A Binder Helix Against a Nucleotidyl Transferase Domain: Variants at a Mixed Greasy and Charged Site

The site poses a mixed chemical problem. V134, I145, W125, F128 and F113 of the target offer greasy and aromatic surface, but acids (E121, E124, D146, D111) and a lysine (K101) sit among them, and backbone groups at I132, C137, L143 and I145 can take part in hydrogen bonds. A binder has to cover the greasy part without leaving the charged and polar parts unanswered.

The target is a polymerase nucleotidyl transferase domain-containing protein from Planctomycetota, possibly one domain of it. Nothing described here has been made or tested in a laboratory: structures and binding effects alike are computed predictions.

Target sequence: MPPLTEYKLLPEGVCTLTLAQVERLFGSFQRSDRRVKLYQQLSEYVTELRQAKLNVSLIVNGSFVMPAVDDPEDIDLILVLPRDWDSQADVRPFEYNLLSKRAIKRKYGFDVFVVRDGSPEEREWIAFFTQINVKWCQPPHDLPIDCKKGLVRITL

The starting binder is a helical miniprotein of 87 residues.

Starting binder sequence: MKDRKIRLVRKLIKQAAFYLYKAYKQRNKDMLIDALRKLKKIVKSILKNYSDEEKEEYYKEFREGIIKYFYDGRKDDDDIFDLILNF

This is the structural model for those sequences.
């Protein structure tokens, strides 16, 4: 459990948490009803990925991983495929929707960005989500414009 | 104050340009539409207490700024360009 910065943000970098730790830190009922619902949706998606035995990982981003935000609107995910991923060899046709941006958005409400482990695309999306969205730099939140946050990797 | 507001607008343009560039590279119209919708929502929040005339000045600045960041990488994709212009 990494200590928060002076701005109540995860420290810059990607920290690995279990799904249970994510629930306790970001998805508990005591924090908000929306966080409980978002966590439930995330847990369902993770469960389906595990049941399909897909060798992938997730990086959880956005205001959901900002502990001071009571009611995040959604969850943004980076779905990380292994470096040697072959979609025809590694996923059955009926499981394709588990990796489809459109299907995931429709079923779970998540924005997902699919990348390969170690790719330039992975680094670009991590850098993008490390920046604080302009929304949180405005009143009443007033975070510094240059502020950065950490992200959460979920182990599957 | 005014300097902070300008810095916020420029940060937003930079973030939006990244999304638009990714949508352009992927020929992904849904990703582009999602990015424009998110951008519009944030702009409305920044400009919440401004008059309609002031809002339109900033909308013009956003459109011009996005075109500046995006246009040099653009091929002849009139649909994407029209979406940017009608922001």
């Amino acid at each position: 459990m990494p200590p928060l910065t002076e701005y109540k943000l995860l420290p810059e970098g990607v920290c690995t948490l279990t799904l249970a730790q994510v629930e306790r830190l970001f998805g508990s009922f005591q924090r908000s009803d929306r966080r409980v619902k978002l966590y439930q949706q995330l847990s369902e998606y993770v469960t389906e990925l595990r049941q399909a035995k897909l060798n992938v990982s997730l990086i959880v981003n956005g205001s959901f991983v900002m502990p001071a935000v009571d009611d995040p609107e959604d969850i943004d995910l980076i779905l990380v495929l292994p470096r040697d991923w072959d979609s025809q060899a590694d996923v059955r046709p009926f499981e394709y929707n588990l990796l489809s941006k459109r299907a995931i958005k429709r079923k779970y409400g998540f924005d997902v960005f699919v990348v390969r482990d170690g790719s330039p695309e992975e680094r670009e999306w991590i850098a993008f989500f490390t920046q604080i969205n302009v929304k949180w730099c405005q009143p009443p939140h007033d975070l510094p414009i240059d502020c950065k946050k950490g992200l959460v990797r979920i182990t599957l | 104050m005014k300097d902070r507001k300008i810095r916020l607008v420029r940060k937003l343009i930079k973030q939006a340009a990244f999304y638009l560039y990714k949508a352009y590279k992927q020929r992904n119209k849904d990703m582009l539409i999602d990015a424009l919708r998110k951008l519009k929502k944030i702009v409305k929040s920044i400009l919440k207490n401004y008059s309609d005339e002031e809002k339109e000045e900033y909308y013009k600045e956003f459109r011009e700024g996005i075109i500046k960041y995006f246009y040099d990488g653009r091929k002849d994709d009139d649909d994407i360009f029209d979406l940017i212009l009608n922001f």

In the starting model, binder helix 1 does most of the work. L8, K11 and L12 lie against V134, with L8 and K11 also reaching C137 and I145. F18 and Y19 meet W125 and F128. Around them, R4 hydrogen-bonds to the backbone of C137 and L143, K11 to that of I132 and I145, and Q15 to that of I132. R7 pairs with D146 and K22 with E124. Helix 2 adds M31 against W125 and I46 beside Q138. Each variant below is compared with the parent, meaning the best design so far.

1. The variant carries R7N/L8R, two neighbors on helix 1. It is predicted to be very harmful, and the starting design remains the parent. In the parent, R7 packs on I145 and forms a salt bridge with D146, while L8 lies against V134, C137 and I145. The model finds no dependable placement for the variant, so its new contacts can't be read. A likely reason is charge in unsuitable places: N7 cannot pair with D146, and R8 brings a positive charge to a greasy patch.

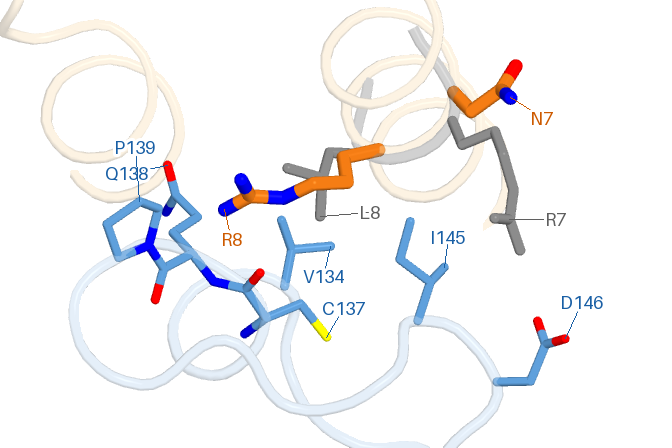
R7N and L8R laid onto the earlier design's pose, with the old side chains gray, the new ones orange, and target residues V134, C137, Q138, P139, I145 and D146 blue. Only one of the repeated predictions is pictured each time, with dashes for its possible hydrogen bonds; the text counts only contacts that most of the models share.

2. F18Y/K38E changes one residue on helix 1 and one on helix 2. Computed binding goes down sharply, so the parent is unchanged. F18 sits in the aromatic part of the site, against E124, W125 and F128; K38 only grazes D111. Again the variant has no reliable pose. Tyrosine adds a polar hydroxyl where phenylalanine has none, and glutamate puts a negative charge near an acidic residue. Either could plausibly hurt, and the pair can't be separated.

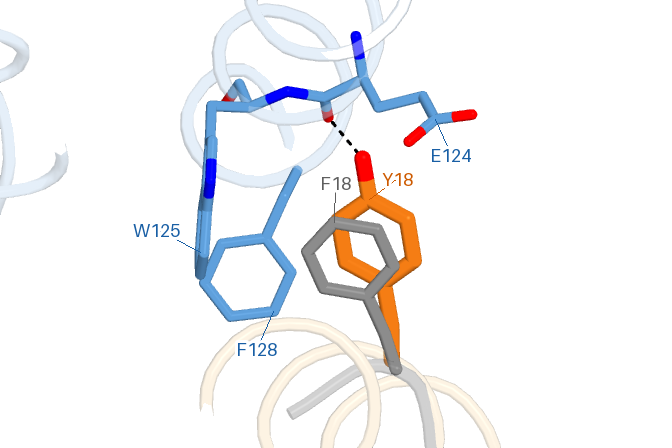
F18Y beside target residues E124, W125 and F128.

3. R4I/K11H/K22Q replaces three basic residues along helix 1. The variant is predicted to bind more weakly, and the parent stands. R4 hydrogen-bonds to the backbone of C137 and L143 and K11 to that of I132 and I145, both also packing on I145, while K22 pairs with E124 and rests on W125. Where the new side chains go is not predicted with any certainty. Isoleucine cannot make R4's hydrogen bonds and neutral glutamine cannot keep K22's salt bridge, which may explain the drop, though no single edit can be blamed.

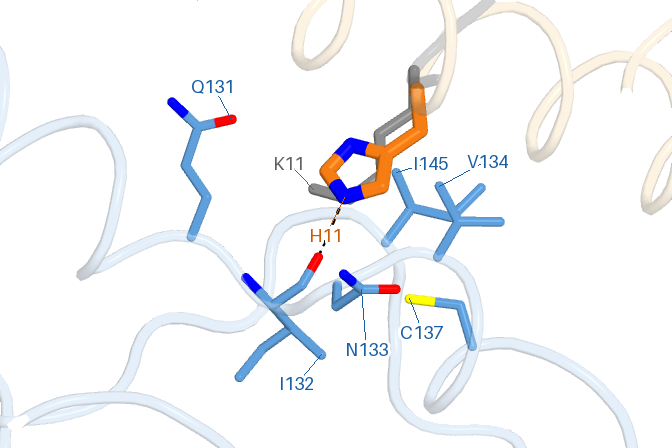
K11H beside target residues Q131, I132, N133, V134, C137 and I145.

4. K11W/Q15Y/Y19F puts two large aromatic rings into the middle of helix 1 and removes a hydroxyl further along. This is predicted to be very harmful; the parent is kept. K11 and Q15 both hydrogen-bond to the backbone of I132, and K11 also packs on V134, C137 and I145. Y19 lies against F113, W125 and F128. The model gives no trustworthy pose to compare. The added bulk at 11 and 15 may not fit so close to the target, but the share due to Y19F is unknown.

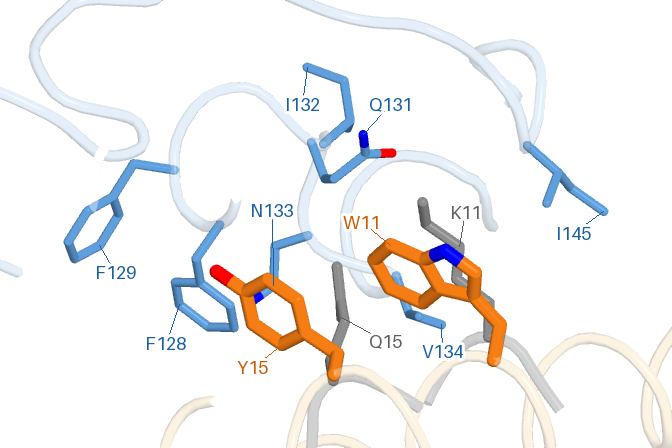
K11W and Q15Y laid onto the earlier design's pose, with target residues F128, F129, Q131, I132, N133, V134 and I145.

5. A23L/N28D alters the far end of helix 1 and the loop after it. The variant is predicted to bind more tightly, and both edits pass into the new parent. Neither A23 nor N28 has a steady contact beforehand. Afterward L23 just reaches F113 and D28 lightly touches K101, while the unchanged Q26 gains a hydrogen bond to K101. K22 no longer packs on E124, though its salt bridge remains. An acid near a lysine is a sensible charge match, but the contacts are slight and the two edits are not separated.

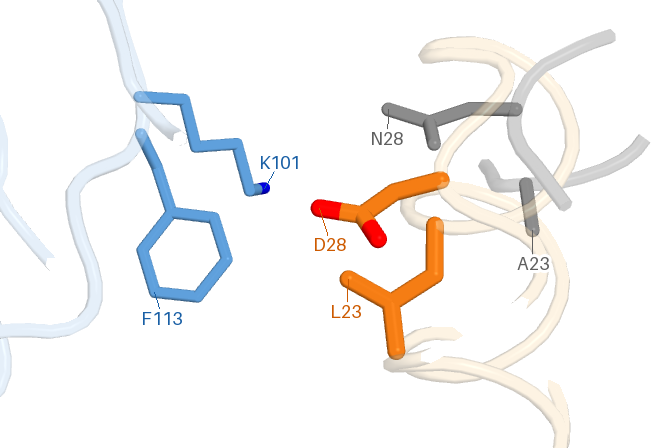
N28D and A23L beside target residues K101 and F113.

6. L8M/K22M/D28T makes two methionines on helix 1 and removes the new loop acid. Computed binding goes down, and the parent, with L23 and D28, carries on. L8 packs on V134, C137 and I145; K22 pairs with E124 and covers W125; D28 brushes K101. No firm pose emerges for the variant. Its losses include two charges that sit near opposite charges on the target, a plausible cause, while the effect of L8M alone stays open.

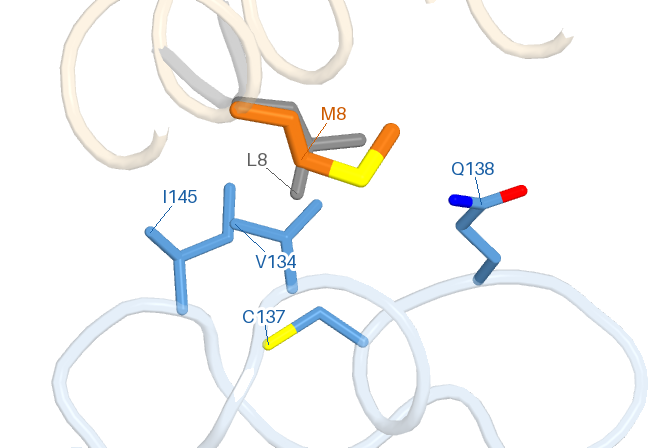
L8M beside target residues V134, C137, Q138 and I145.

7. In L8W/Q15S, one helix 1 side chain grows and another shrinks. The effect is predicted to be very harmful, leaving the parent as it was. L8 fills the space by V134, C137 and I145, and Q15 hydrogen-bonds to the backbone of I132. The variant's own contacts can't be judged, since its placement is uncertain. Tryptophan is much bulkier than leucine, and serine is shorter than glutamine and may not reach I132; the result doesn't say which matters more.

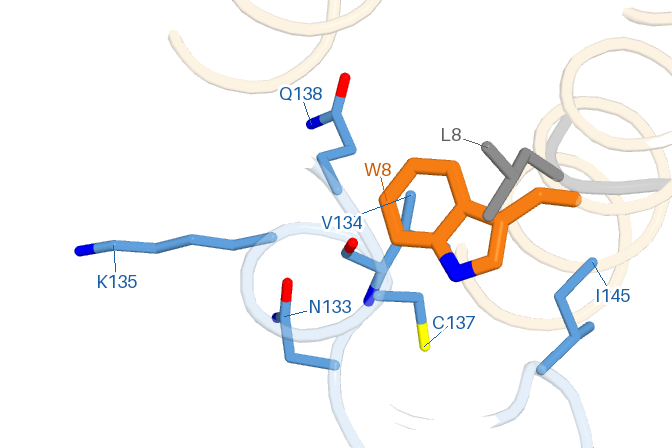
L8W laid onto the earlier design's pose, with target residues N133, V134, K135, C137, Q138 and I145.

8. Q26M/I42L trades a polar residue on helix 1 for a greasy one and reshapes a greasy residue on helix 2. It is predicted to be helpful, and both edits are carried forward. Q26 gives up its hydrogen bond to K101, and M26 packs on F113 instead. I42 has no steady contact, whereas L42 lies against V134 and K135. The gain fits with more nonpolar surface being covered, which would outweigh the lost hydrogen bond, though the two edits share the credit.

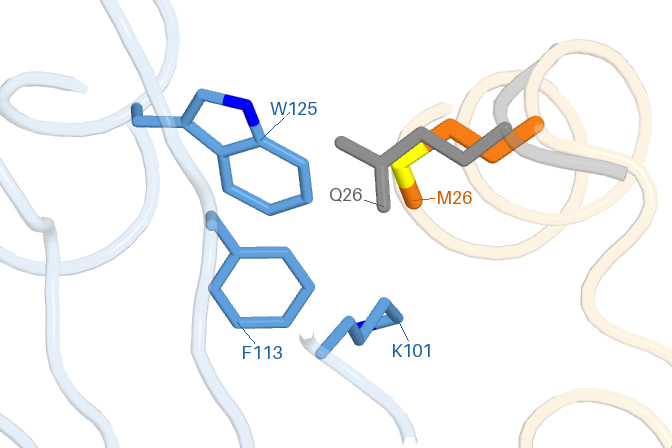
Q26M beside target residues K101, F113 and W125.

9. L12W/K22M makes two helix 1 side chains more bulky or more greasy. Computed binding falls steeply, and the parent does not change. W12 still packs on V134, as L12 does. M22 still touches E124 and W125 but loses the salt bridge with E124. The binder's K25 now pairs with both E121 and E124, while F18 loses its contact with W125. The charge is thus partly replaced from a neighboring position, so a lost salt bridge alone may not explain so large a drop; the bulk of W12 could also contribute.

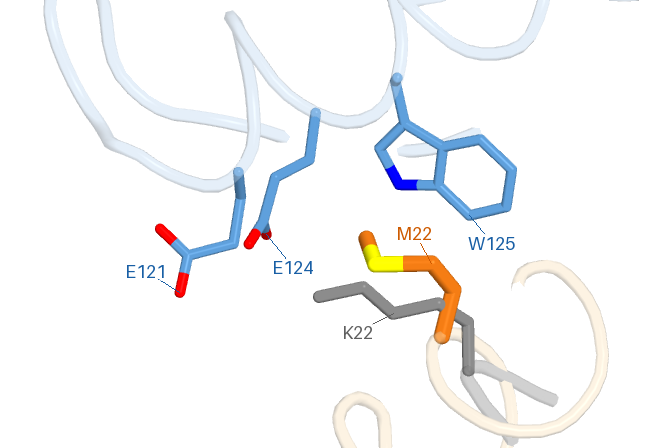
K22M beside target residues E121, E124 and W125.

10. V9A/Y19F/I46V trims three side chains, two on helix 1 and one on helix 2. The variant is predicted to bind more tightly and becomes the parent. A9, like V9, has no steady contact. F19 keeps the contacts of Y19 with F113, W125 and F128, now without a hydroxyl. V46 still packs on Q138 and adds a hydrogen bond from its own backbone. M26 shifts from F113 to K101. A plain phenylalanine suits an aromatic surrounding, but the improvement belongs to the set.

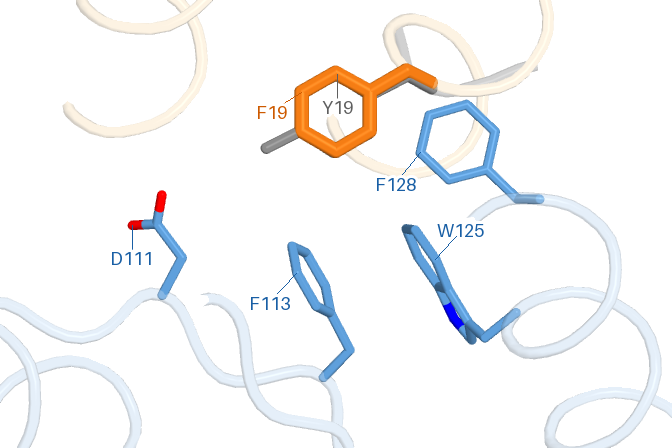
Y19F beside target residues D111, F113, W125 and F128.

11. R4K/L12W/Y59K combines two helix 1 edits with one on helix 3. Binding is predicted to be far weaker, so the parent holds. R4 hydrogen-bonds to the backbone of C137 and L143 and packs on I145; L12 packs on V134; Y59 has no steady contact. The model cannot settle the variant's pose. Lysine keeps the charge of arginine but offers fewer hydrogen-bonding groups, and tryptophan adds bulk beside V134, so either edit might contribute.

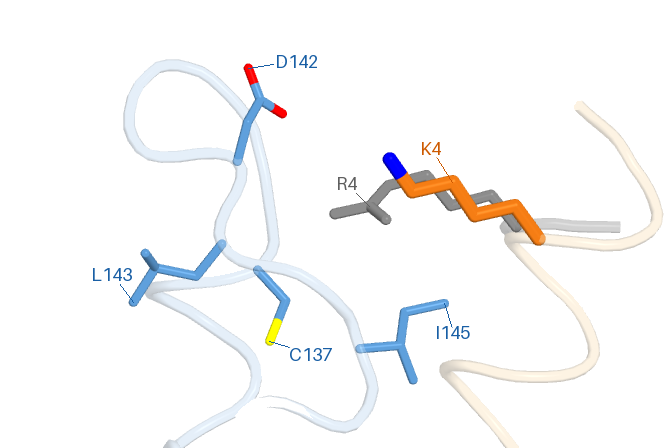
R4K beside target residues C137, D142, L143 and I145.

12. L8Y/S45T makes one edit on helix 1 and one on helix 2. It is predicted to be very harmful, and the parent is retained. L8 packs on V134 and I145 in this parent; Y8 keeps I145 but exchanges V134 for Q138. S45 hydrogen-bonds to Q138, and T45 has no steady contact. R4, though unedited, loses its hydrogen bonds to C137 and L143 and its packing on I145. The larger, more polar tyrosine may disturb this end of the helix, although S45T could share the blame.

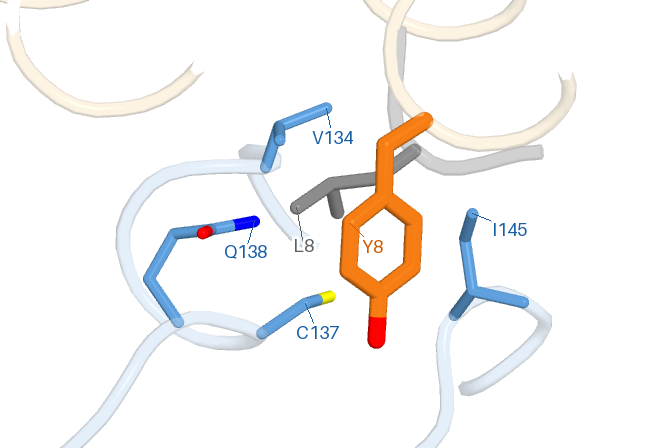
L8Y beside target residues V134, C137, Q138 and I145.

13. K29Y/M31L/Y50F edits the start of helix 2 and a later loop. The variant is predicted to be helpful, and all its edits enter the parent. L31 packs on D111 as well as F113, where M31 meets F113 alone. Positions 29 and 50 have no steady contact before or after, and V46 loses its backbone hydrogen bond to Q138. Greasy contact at 31 is a plausible source of the gain, but the contacts cannot rule out help from the other edits.

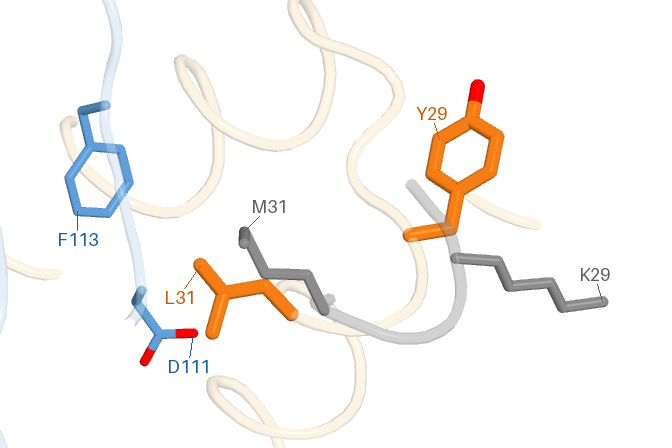
M31L and K29Y beside target residues D111 and F113.

14. I13V/K22M/I80L includes one interface edit and two at positions without steady contacts. Computed binding goes down; the parent is unaltered. K22 pairs with E124 and packs on W125, and M22 keeps only the packing. K11 gains contact with C137, evidently not enough to compensate. The lost charge pair is the likeliest reason, though I13V and I80L may have effects that contacts don't show.

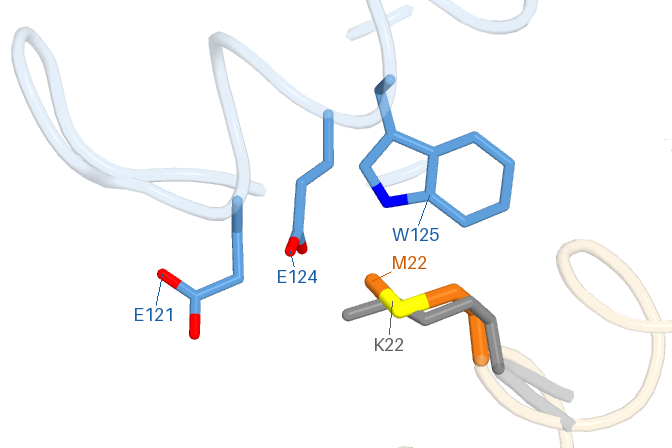
K22M beside target residues E121, E124 and W125.

15. K22M/D52E tests the same methionine with a mild change on helix 3. Once more, binding is predicted to be weaker, and the parent remains. M22 packs on W125 without the salt bridge to E124. Neither D52 nor E52 has a steady contact, and both are acidic, so the missing charge at 22 is the simplest explanation, if not a fully isolated one.

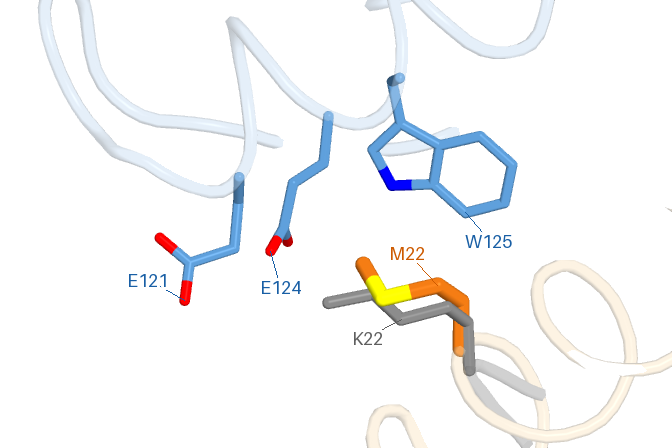
K22M beside target residues E121, E124 and W125.

16. R4K/E61L/F62L joins a helix 1 edit to two on helix 3. The predicted effect is harmful, so the parent is kept. K4 only skims I145 and loses the hydrogen bonds that R4 makes to the backbone of C137 and L143. K11 picks up contact with C137. Positions 61 and 62 touch nothing steadily in either design. The lost hydrogen bonds offer a reason, but the helix 3 edits, which remove a charge and an aromatic ring, may matter too.

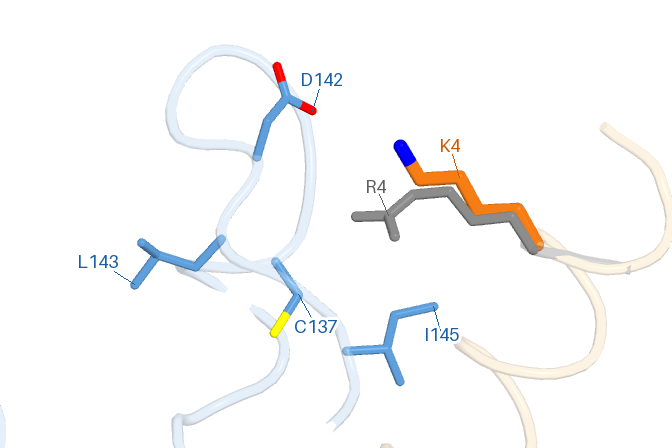
R4K beside target residues C137, D142, L143 and I145.

The overall best is the parent that came out of variant 13. It carries V9A, Y19F, A23L, Q26M, N28D, K29Y, M31L, I42L, I46V and Y50F, and is predicted to bind far more tightly than the starting design.

Best binder sequence: MKDRKIRLARKLIKQAAFFLYKLYKMRDYDLLIDALRKLKKLVKSVLKNFSDEEKEEYYKEFREGIIKYFYDGRKDDDDIFDLILNF

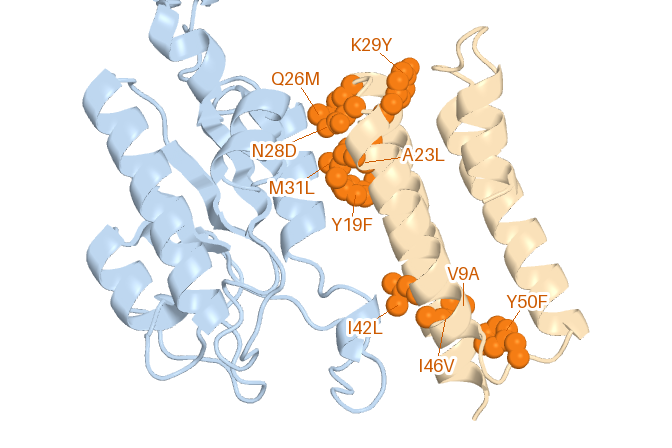
The whole final complex, with the target pale blue, the binder pale orange, and the side chains that differ from the start shown as orange spheres.

What this target wants, as far as the predictions go, is a helix that is greasy through its middle and charged or polar where the target is. Leucine is favored at binder positions 8 and 12, against V134: arginine, methionine, tryptophan and tyrosine at 8 all came with weaker predicted binding, as did tryptophan at 12, always alongside other edits. Phenylalanine is favored at 18 and 19 by W125 and F128, though Y19F appeared in both a poor set and a good one.

The predictions also favor keeping the basic and polar residues that face matching groups. R4 serves the backbone of C137 and L143, and neither isoleucine nor lysine replaced it without a loss. K11 and Q15 serve the backbone of I132, and every replacement tried there came in a weaker variant. R7 faces D146. K22 has the most consistent evidence: glutamine and methionine both came with losses, including beside edits that touch nothing. An acid at 28 suits K101, and the final model shows that salt bridge.

At the edges, modest greasy side chains are favored: methionine at 26 and leucine at 31 near F113, and leucine at 42 by V134. The things to avoid are large rings at 8, 11, 12 and 15, charge at 8, and trading K22's charge for grease. Because edits came in groups, these are leanings of the model, not proven rules for single residues.